Designing a minibinder against NsrR

The target is the HTH-type transcriptional regulator NsrR from Bacillaceae.

Target sequence: MQLTIFTDTSLRTLMYLGIKENEIITLNEISTVYDVSINHLKKIAWELNKSGYIDSVNGRNGGYKLAQSPEYIQIGNIIRKYENLELVTCMKKDGFCALEPACKLKRALQEALDAYLNVLDQYTLSDLLTNQDELVEALFSDYKMKAIQH

Starting binder: GLIDLSRSMIERLEELFADKSYPLSLRTKFFVARRAAQRALRALENGDADDDELAELLANMFSFYGEAMSAAEAARQ

The two are predicted to dock like this:
């Protein structure tokens, strides 16, 4: 099971803005940090802004910053908002399973999903940023660059 | 040449980043500038980037490096 590139990059963008606190950050800077396309980041910024997680600041020195304190940004809510949580066809709104209502597989997968989200609901963005010095060191390390680019 | 300049920028930014007396927000500027210089250096060494791609990478390198140096100078006041 793997988060989409959209959700992963959205979470990384929020973490970077949290490290920068109230500074206004351009998409070019975020693109440089994570080596991701500006066009992809425009889509992410639009969705994050629409969702109320970041504010757009207009003008020559414009960019983005967090719209909420990191302690109010719940990680589980980001996952629910951006991820498709229909793990199998019969969990879809219009999905079919010939074994319903007796299907133990659907029930087991729903329990696993609930447990997964329950764990994520215990985390805010602030909880992910408690080791900011270590995060900055990791971003600076060539080791992390090599691992991502392989 | 540009290759030597890029390497010199990277070395300088690594020295600045190692100095933990700088605030975290400033140390991230050193990181961003080094990332931009590394991208430009790779393009220069590989020689495969077209002229527009290389110009953009060099522009980013100079812009972020200038920001980092100005911020470092202000912090020494």
């Amino acid at each position: 099971m793997q988060l989409t590139i959209f959700t992963d990059t959205s979470l990384r963008t929020l973490m970077y803005l949290g490290i920068k606190e109230n500074e206004i950050i351009t998409l070019n800077e975020i693109s440089t940090v994570y080596d991701v396309s500006i066009n992809h980041l425009k889509k992410i910024a639009w969705e994050l802004n629409k969702s109320g997680y970041i504010d757009s600041v207009n003008g020559r020195n414009g960019g983005y910053k967090l719209a909420q304190s990191p302690e109010y940004i719940q990680i589980g809510n980001i996952i629910r908002k951006y991820e498709n949580l229909e793990l199998v066809t019969c969990m879809k709104k219009d999905g079919f399973c010939a074994l319903e209502p007796a299907c133990k597989l659907k029930r087991a997968l729903q329990e696993a999903l609930d447990a997964y989200l329950n764990v994520l609901d215990q985390y805010t963005l602030s909880d992910l940023l408690t080791n900011q010095d270590e995060l900055v060191e990791a971003l600076f390390s060539d080791y992390k660059m090599k691992a991502i680019q392989h | 040449g540009l290759i030597d300049l890029s390497r010199s920028m990277i070395e300088r930014l690594e020295e600045l980043f190692a100095d933990k007396s700088y605030p975290l927000s400033l140390r991230t500027k050193f990181f961003v500038a080094r990332r931009a210089a590394q991208r430009a250096l790779r393009a220069l060494e590989n020689g495969d980037a077209d002229d527009d791609e290389l110009a953009e990478l060099l522009a980013n390198m100079f812009s972020f490096y200038g920001e980092a140096m100005s911020a470092a100078e202000a912090a020494r006041q």

All structures and binding outcomes here are computational estimates, and none has been measured.

1. The first candidate is R35W/Q38N, in the binder's second helix. R35 rests on target T32 and hydrogen-bonds to the backbone of V33 and L139, while Q38 only grazes target D142. The variant is predicted to associate far less readily than the starting binder, which remains the working design. No reliable pose emerges; tryptophan may be unable to replace arginine's flexible reach to the backbone.

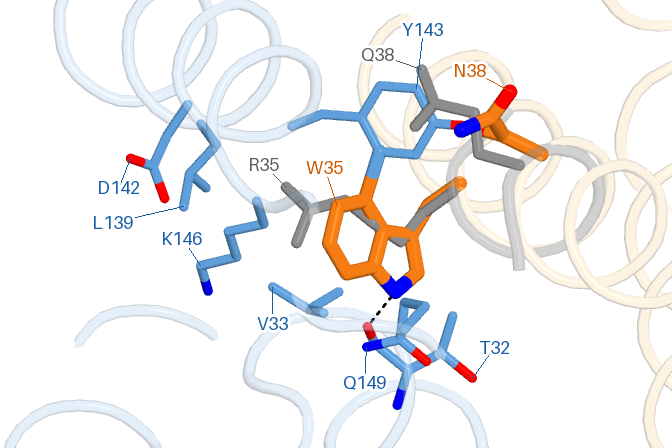
R35W/Q38N near target T32, V33, L139 and D142, with old side chains gray, new ones orange and target residues blue. These views use one predicted model apiece and draw its polar contacts as dashes; a bond that most other predictions lack is treated as absent in the text.

2. L24R/T28M changes the early part of helix 2, where L24 lies against target Q132 and V136, and T28 touches V136 and hydrogen-bonds to target K20. With these substitutions predicted binding goes up, and this becomes the working design. R24 forms a salt bridge with target D133, and both new side chains pack against V136 and F140. Added nonpolar contact and charge pairing probably outweigh the lost hydrogen bond, though their shares cannot be separated.

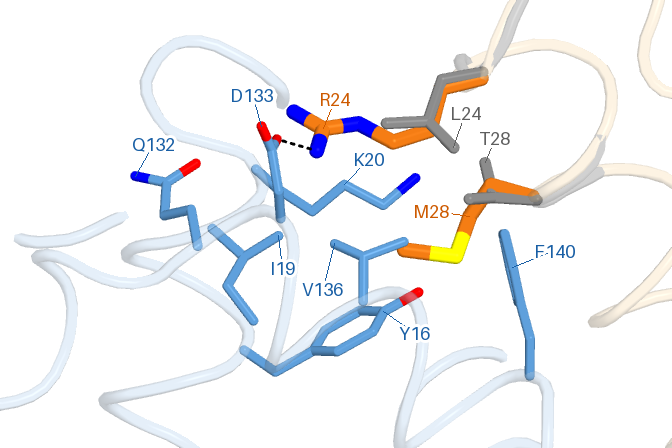
L24R/T28M, with the designs superposed, near target K20, D133, V136 and F140.

3. Next is R34K/R35Q. Binder R34 lies against target Y143, while R35 touches T32, bonds to the V33 backbone and pairs with D142. Predicted binding drops, so the pair is discarded. K34 finds the backbone of target F140, but Q35 keeps only the T32 contact, suggesting that a shorter, neutral side chain serves position 35 poorly.

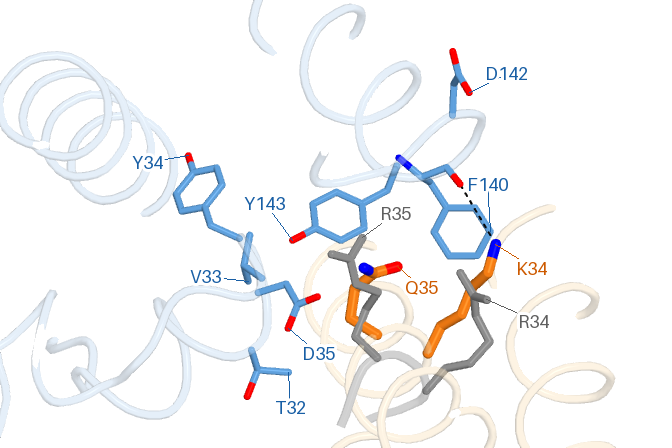
R34K/R35Q near target T32, V33, F140, D142 and Y143.

4. In V32T/R39M, the binder's V32 starts against target E29, and R39 hydrogen-bonds to target S31 and forms a salt bridge with D35. The variant is expected to associate much less readily than the working design and is set aside. It has no dependable pose. Methionine cannot reproduce arginine's polar bonds, and threonine makes a packing position more polar; either could be responsible.

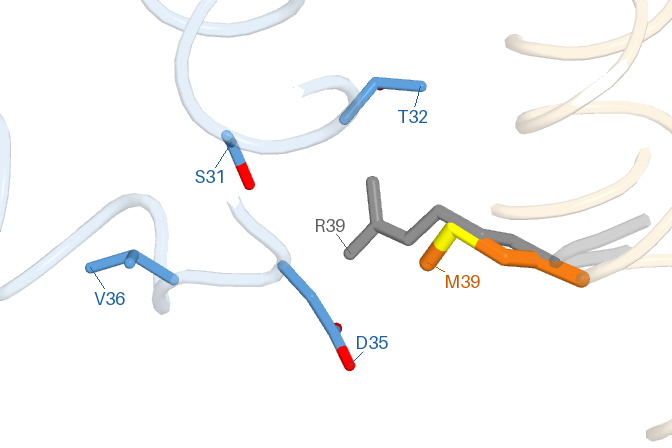
R39M near target S31, T32 and D35.

5. R24Y/R42K replaces two binder arginines: R24, paired with target D133, and R42, paired with target D35. If both substitutions are applied, computed binding goes down, and neither is kept. Y24 still covers target V136 and F140 and hydrogen-bonds to E137, but K42 makes no lasting contact. The lost salt bridges are a plausible cause.

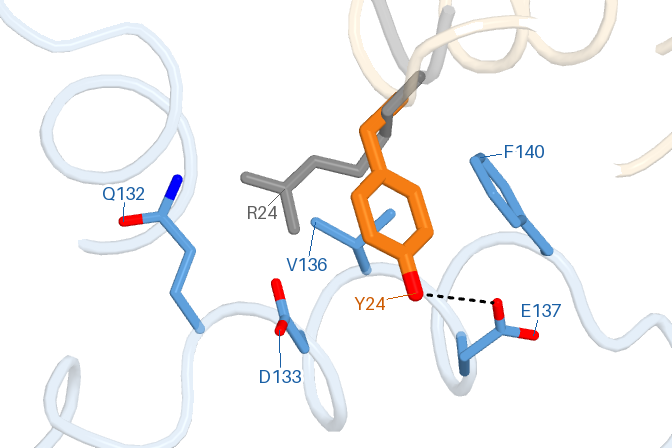
R24Y near target D133, V136, E137 and F140.

6. V32L/F64I alters neighbors at the interface: V32 meets target E29, and F64, on helix 3, covers target N28 and E29. Predicted binding falls steeply, and the working design stands. The model cannot place the variant with confidence. Both replacements are hydrophobic, so shape may matter here more than greasiness alone.

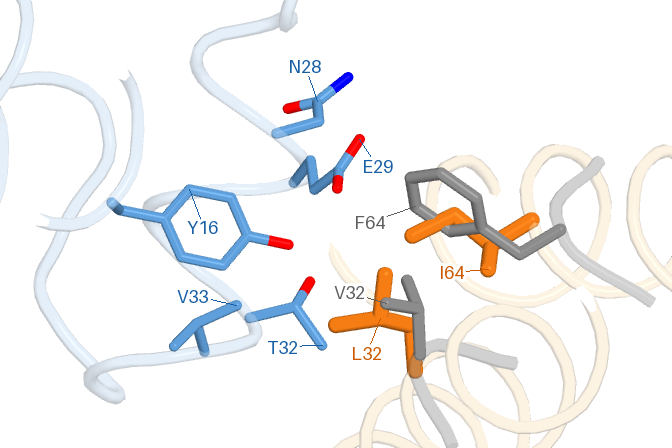
V32L/F64I near target N28, E29 and T32.

7. R35L/A36V replaces the arginine that reaches target V33 and D142, along with an alanine that brushes target T32. The variant is predicted to associate far less readily and is not retained. Both new residues pack on T32, but leucine offers neither a backbone hydrogen bond nor a salt bridge, and nonpolar contact apparently cannot compensate.

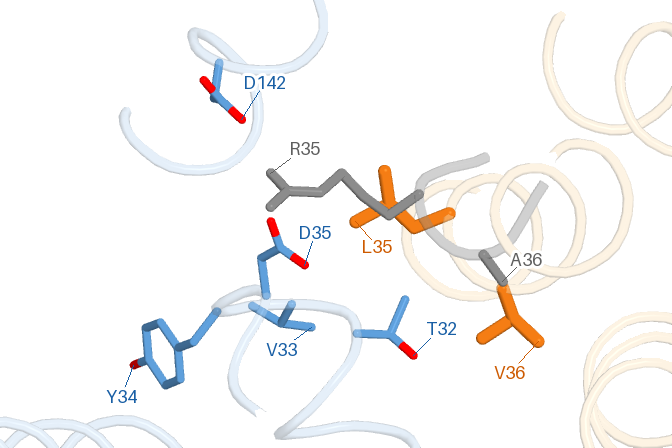
R35L/A36V near target T32, V33 and D142.

8. F31G/R35K removes a ring that sits against target V33, L139 and F140, and swaps the arginine paired with D142 for lysine. With this pair, predicted binding goes up sharply, giving a new working design. The pose shifts: G31 scarcely touches F140, while K35 packs on V33 and F140 and hydrogen-bonds to the L139 backbone. Binder F17 also regains contact with target V136 and E137. Removing the ring may let the helix settle and lysine use the vacated space, but neither substitution is tested alone.

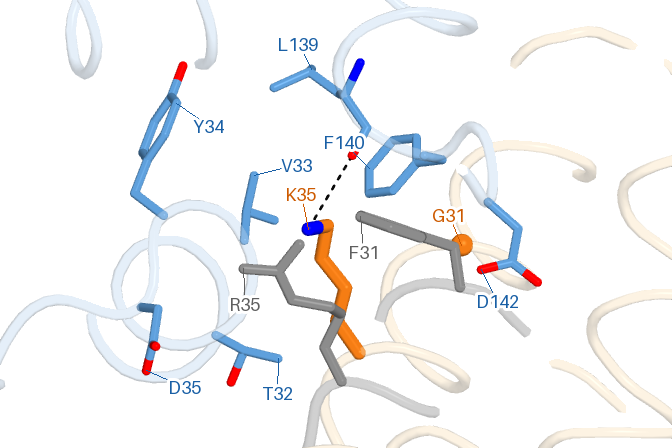
F31G/R35K near target V33, L139, F140 and D142.

9. R27Y/R34I concerns two more helix 2 arginines. R27 pairs with target E137, and R34 now pairs with D142 and bonds to the F140 backbone. Modelled binding drops, and the arginines stay. Neither replacement holds a steady contact, and binder F17 loses target V136 and E137. This acidic stretch seems to prefer positive partners.

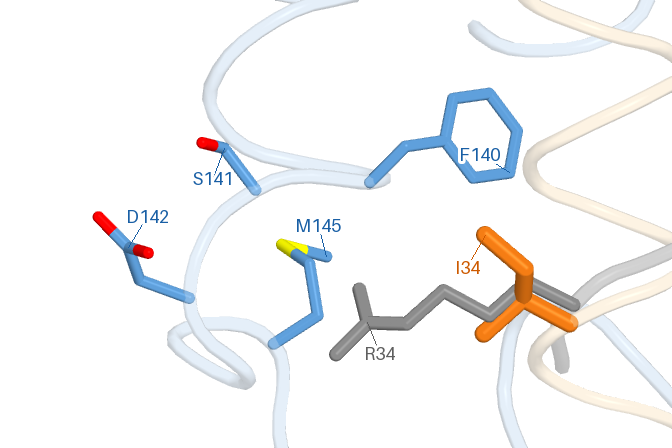
R34I near target F140, S141 and D142.

10. R34K/N60L changes that same partner of target D142, together with a helix 3 asparagine at the fringe of target N28. The variant is predicted to associate more readily and becomes the working design. K34 preserves the salt bridge and backbone bond, while L60 and binder F64 now both pack on N28. Better helix 3 packing is a reasonable explanation, although lysine may contribute. Its compatibility here also points toward R35Q as the liability in candidate 3, albeit in a different pose.

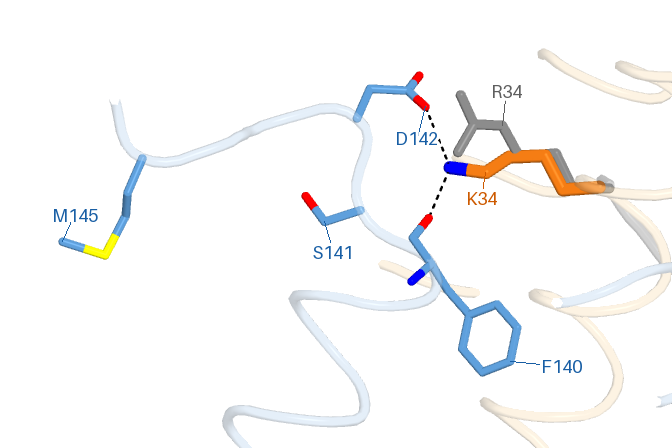
R34K near target F140, S141 and D142.

11. In K35Y/R39Y, the outgoing lysine touches target T32 and F140 and bonds to the L139 backbone; the arginine bonds to target S31 and T32 and pairs with D35. If the tyrosines go in, predicted binding goes down, so they are not adopted. Y35 keeps the backbone bond and reaches target V33 and M145, and Y39 bonds to the T32 backbone. However, both R39's and R42's salt bridges to target D35 disappear, which probably costs more than the rings add.

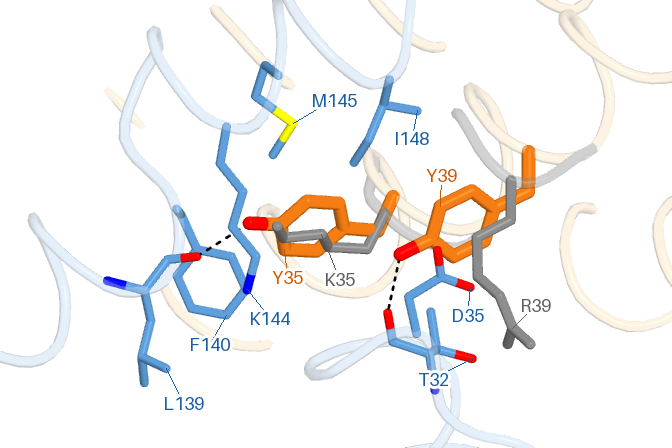
K35Y/R39Y near target T32, D35, L139, F140 and M145.

12. R24K/S25D returns to the start of helix 2, where R24 engages target Q132, D133 and V136, and S25 skims E23. Predicted binding stays about level, and the working design is unchanged. K24 gives up D133 but keeps the other contacts and bonds to the target's I19 backbone. D25 sits near the like-charged E23 without evident penalty, suggesting a tolerant edge.

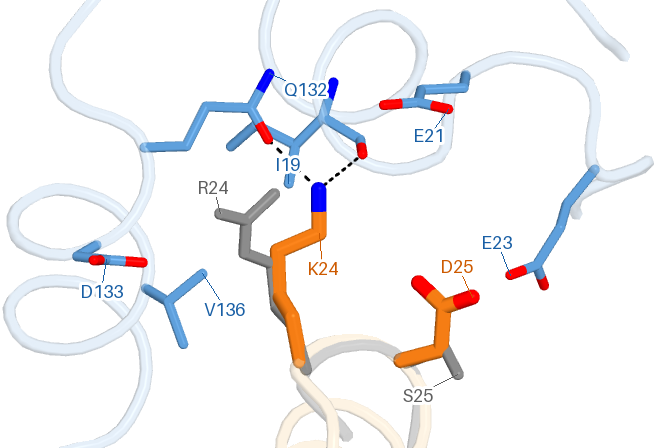
R24K/S25D near target I19, E23, Q132, D133 and V136.

13. M28K/R42N replaces a methionine nestled among target Y16, I19, K20, V136 and F140, and an arginine paired with target D35. The variant is expected to associate far less readily and is dropped. No convincing pose is found. Placing a charge in that largely nonpolar pocket is probably costly, and the missing salt bridge may add to it.

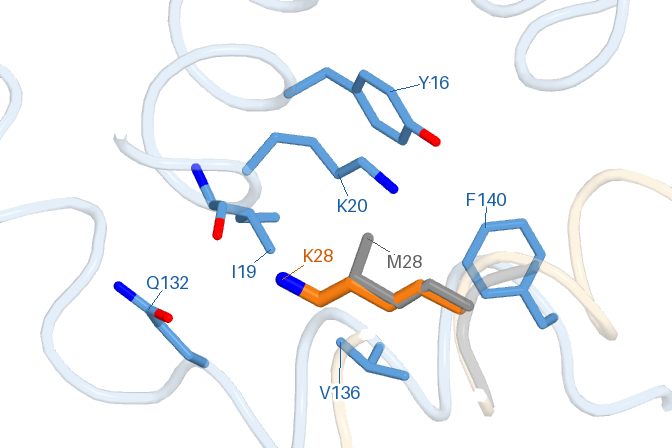
M28K, with the designs superposed, near target Y16, I19, K20, V136 and F140.

14. G31S/F64N changes the glycine just beside target F140 and the ring spanning target N28, E29 and T32. With both applied, computed binding goes down heavily, and neither is carried forward. The pose becomes uncertain. Asparagine lacks the ring's broad surface, and serine might crowd the shifted interface, but the two effects cannot be told apart.

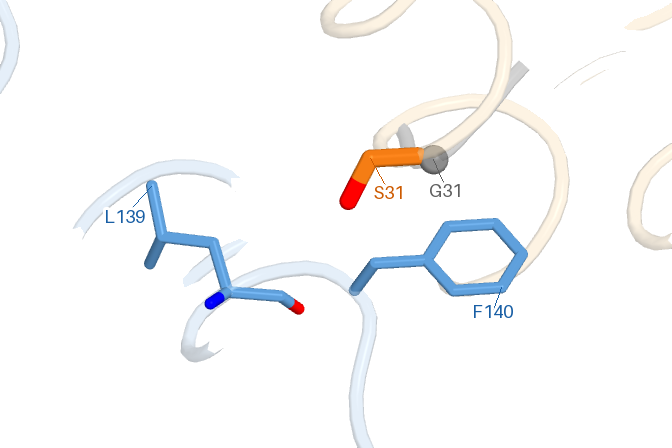
G31S near target L139 and F140.

15. E14D/F64Y shortens a helix 1 acid lying near target D142 and adds a hydroxyl to the ring over target N28, E29 and T32. Predicted binding holds roughly steady, so the working design stays. D14 remains near the like charge, while Y64 packs on E29 and bonds to its backbone. Set beside the isoleucine and asparagine variants, this suggests that position 64 suits an aromatic residue.

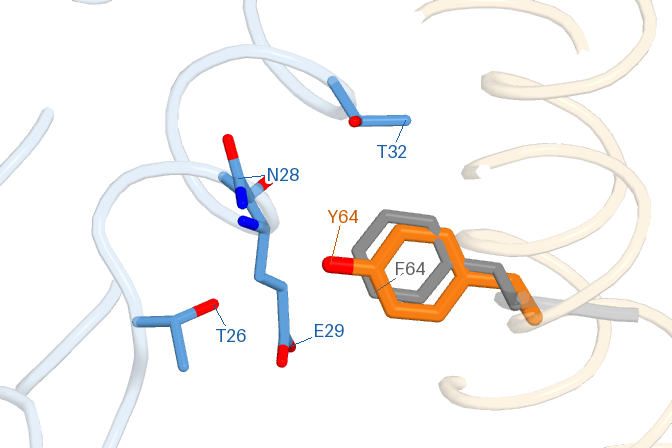
F64Y near target N28, E29 and T32.

16. R24L/A75Y restores the original leucine in place of the arginine contacting target Q132, D133 and V136, and enlarges a helix 3 alanine with no steady target contact. The variant is predicted to associate about as readily as the working design, which is retained. L24 keeps only V136, and Y75 makes no lasting contact. The D133 salt bridge thus looks dispensable here, hinting that M28 mattered more in candidate 2 and R42K in candidate 5.

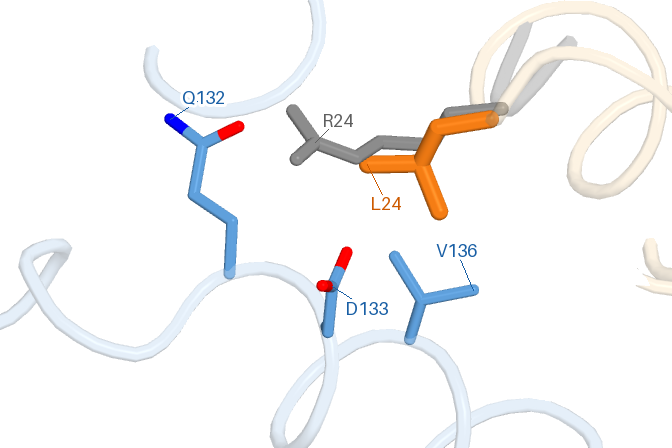
R24L near target Q132, D133 and V136.

17. F17T/M28E replaces the helix 1 ring lying across target V136, E137, F140 and S141, and the methionine in the adjoining pocket. If these are applied, predicted binding goes down steeply, and the working design stands. There is no trustworthy pose. A smaller polar residue and an acid probably leave the hydrophobic patch around V136 and F140 poorly covered.

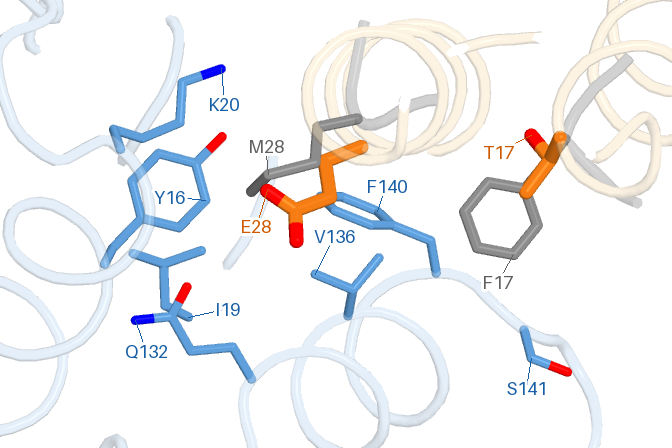
F17T/M28E, with the designs superposed, near target Y16, I19, V136, F140 and S141.

The best design overall is candidate 10, carrying L24R/T28M/F31G/R34K/R35K/N60L. It has a confidently modelled interface and is predicted to bind far better than the starting binder.

Final binder: GLIDLSRSMIERLEELFADKSYPRSLRMKFGVAKKAAQRALRALENGDADDDELAELLALMFSFYGEAMSAAEAARQ

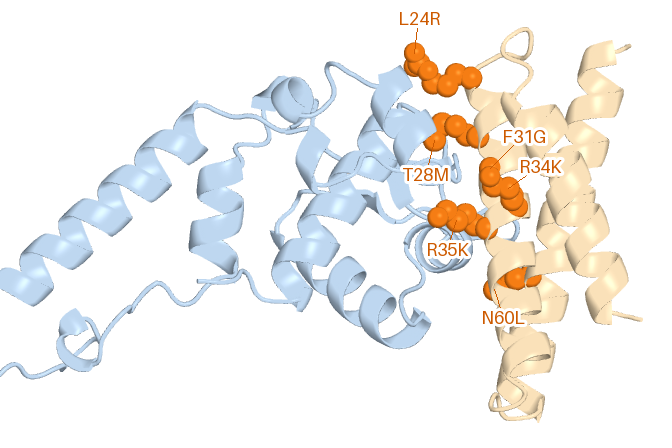
The final complex, with the target pale blue, the binder pale orange and side chains that differ from the start as orange spheres.

The predictions favor a binder that covers target V136 and F140 with nonpolar side chains, using F17 and a methionine at 28 that also reaches target Y16 and I19. They favor glycine at 31 together with lysine at 35, which reaches the target's L139 backbone. Around this center, binder positions 27, 34, 39 and 42 suit long positive side chains facing target E137, D142 and D35, with lysine acceptable at 34 and arginine preferred at 39 and 42. Over target N28, E29 and T32, the favored binder residues are valine at 32, leucine at 60 and an aromatic at 64, while position 24 is comparatively forgiving.

The predictions argue against a charge at 28, losing the ring at 17 or 64, and neutral replacements for the basic residues from 27 to 42. Since every candidate changes two residues, these preferences for individual positions remain inferences.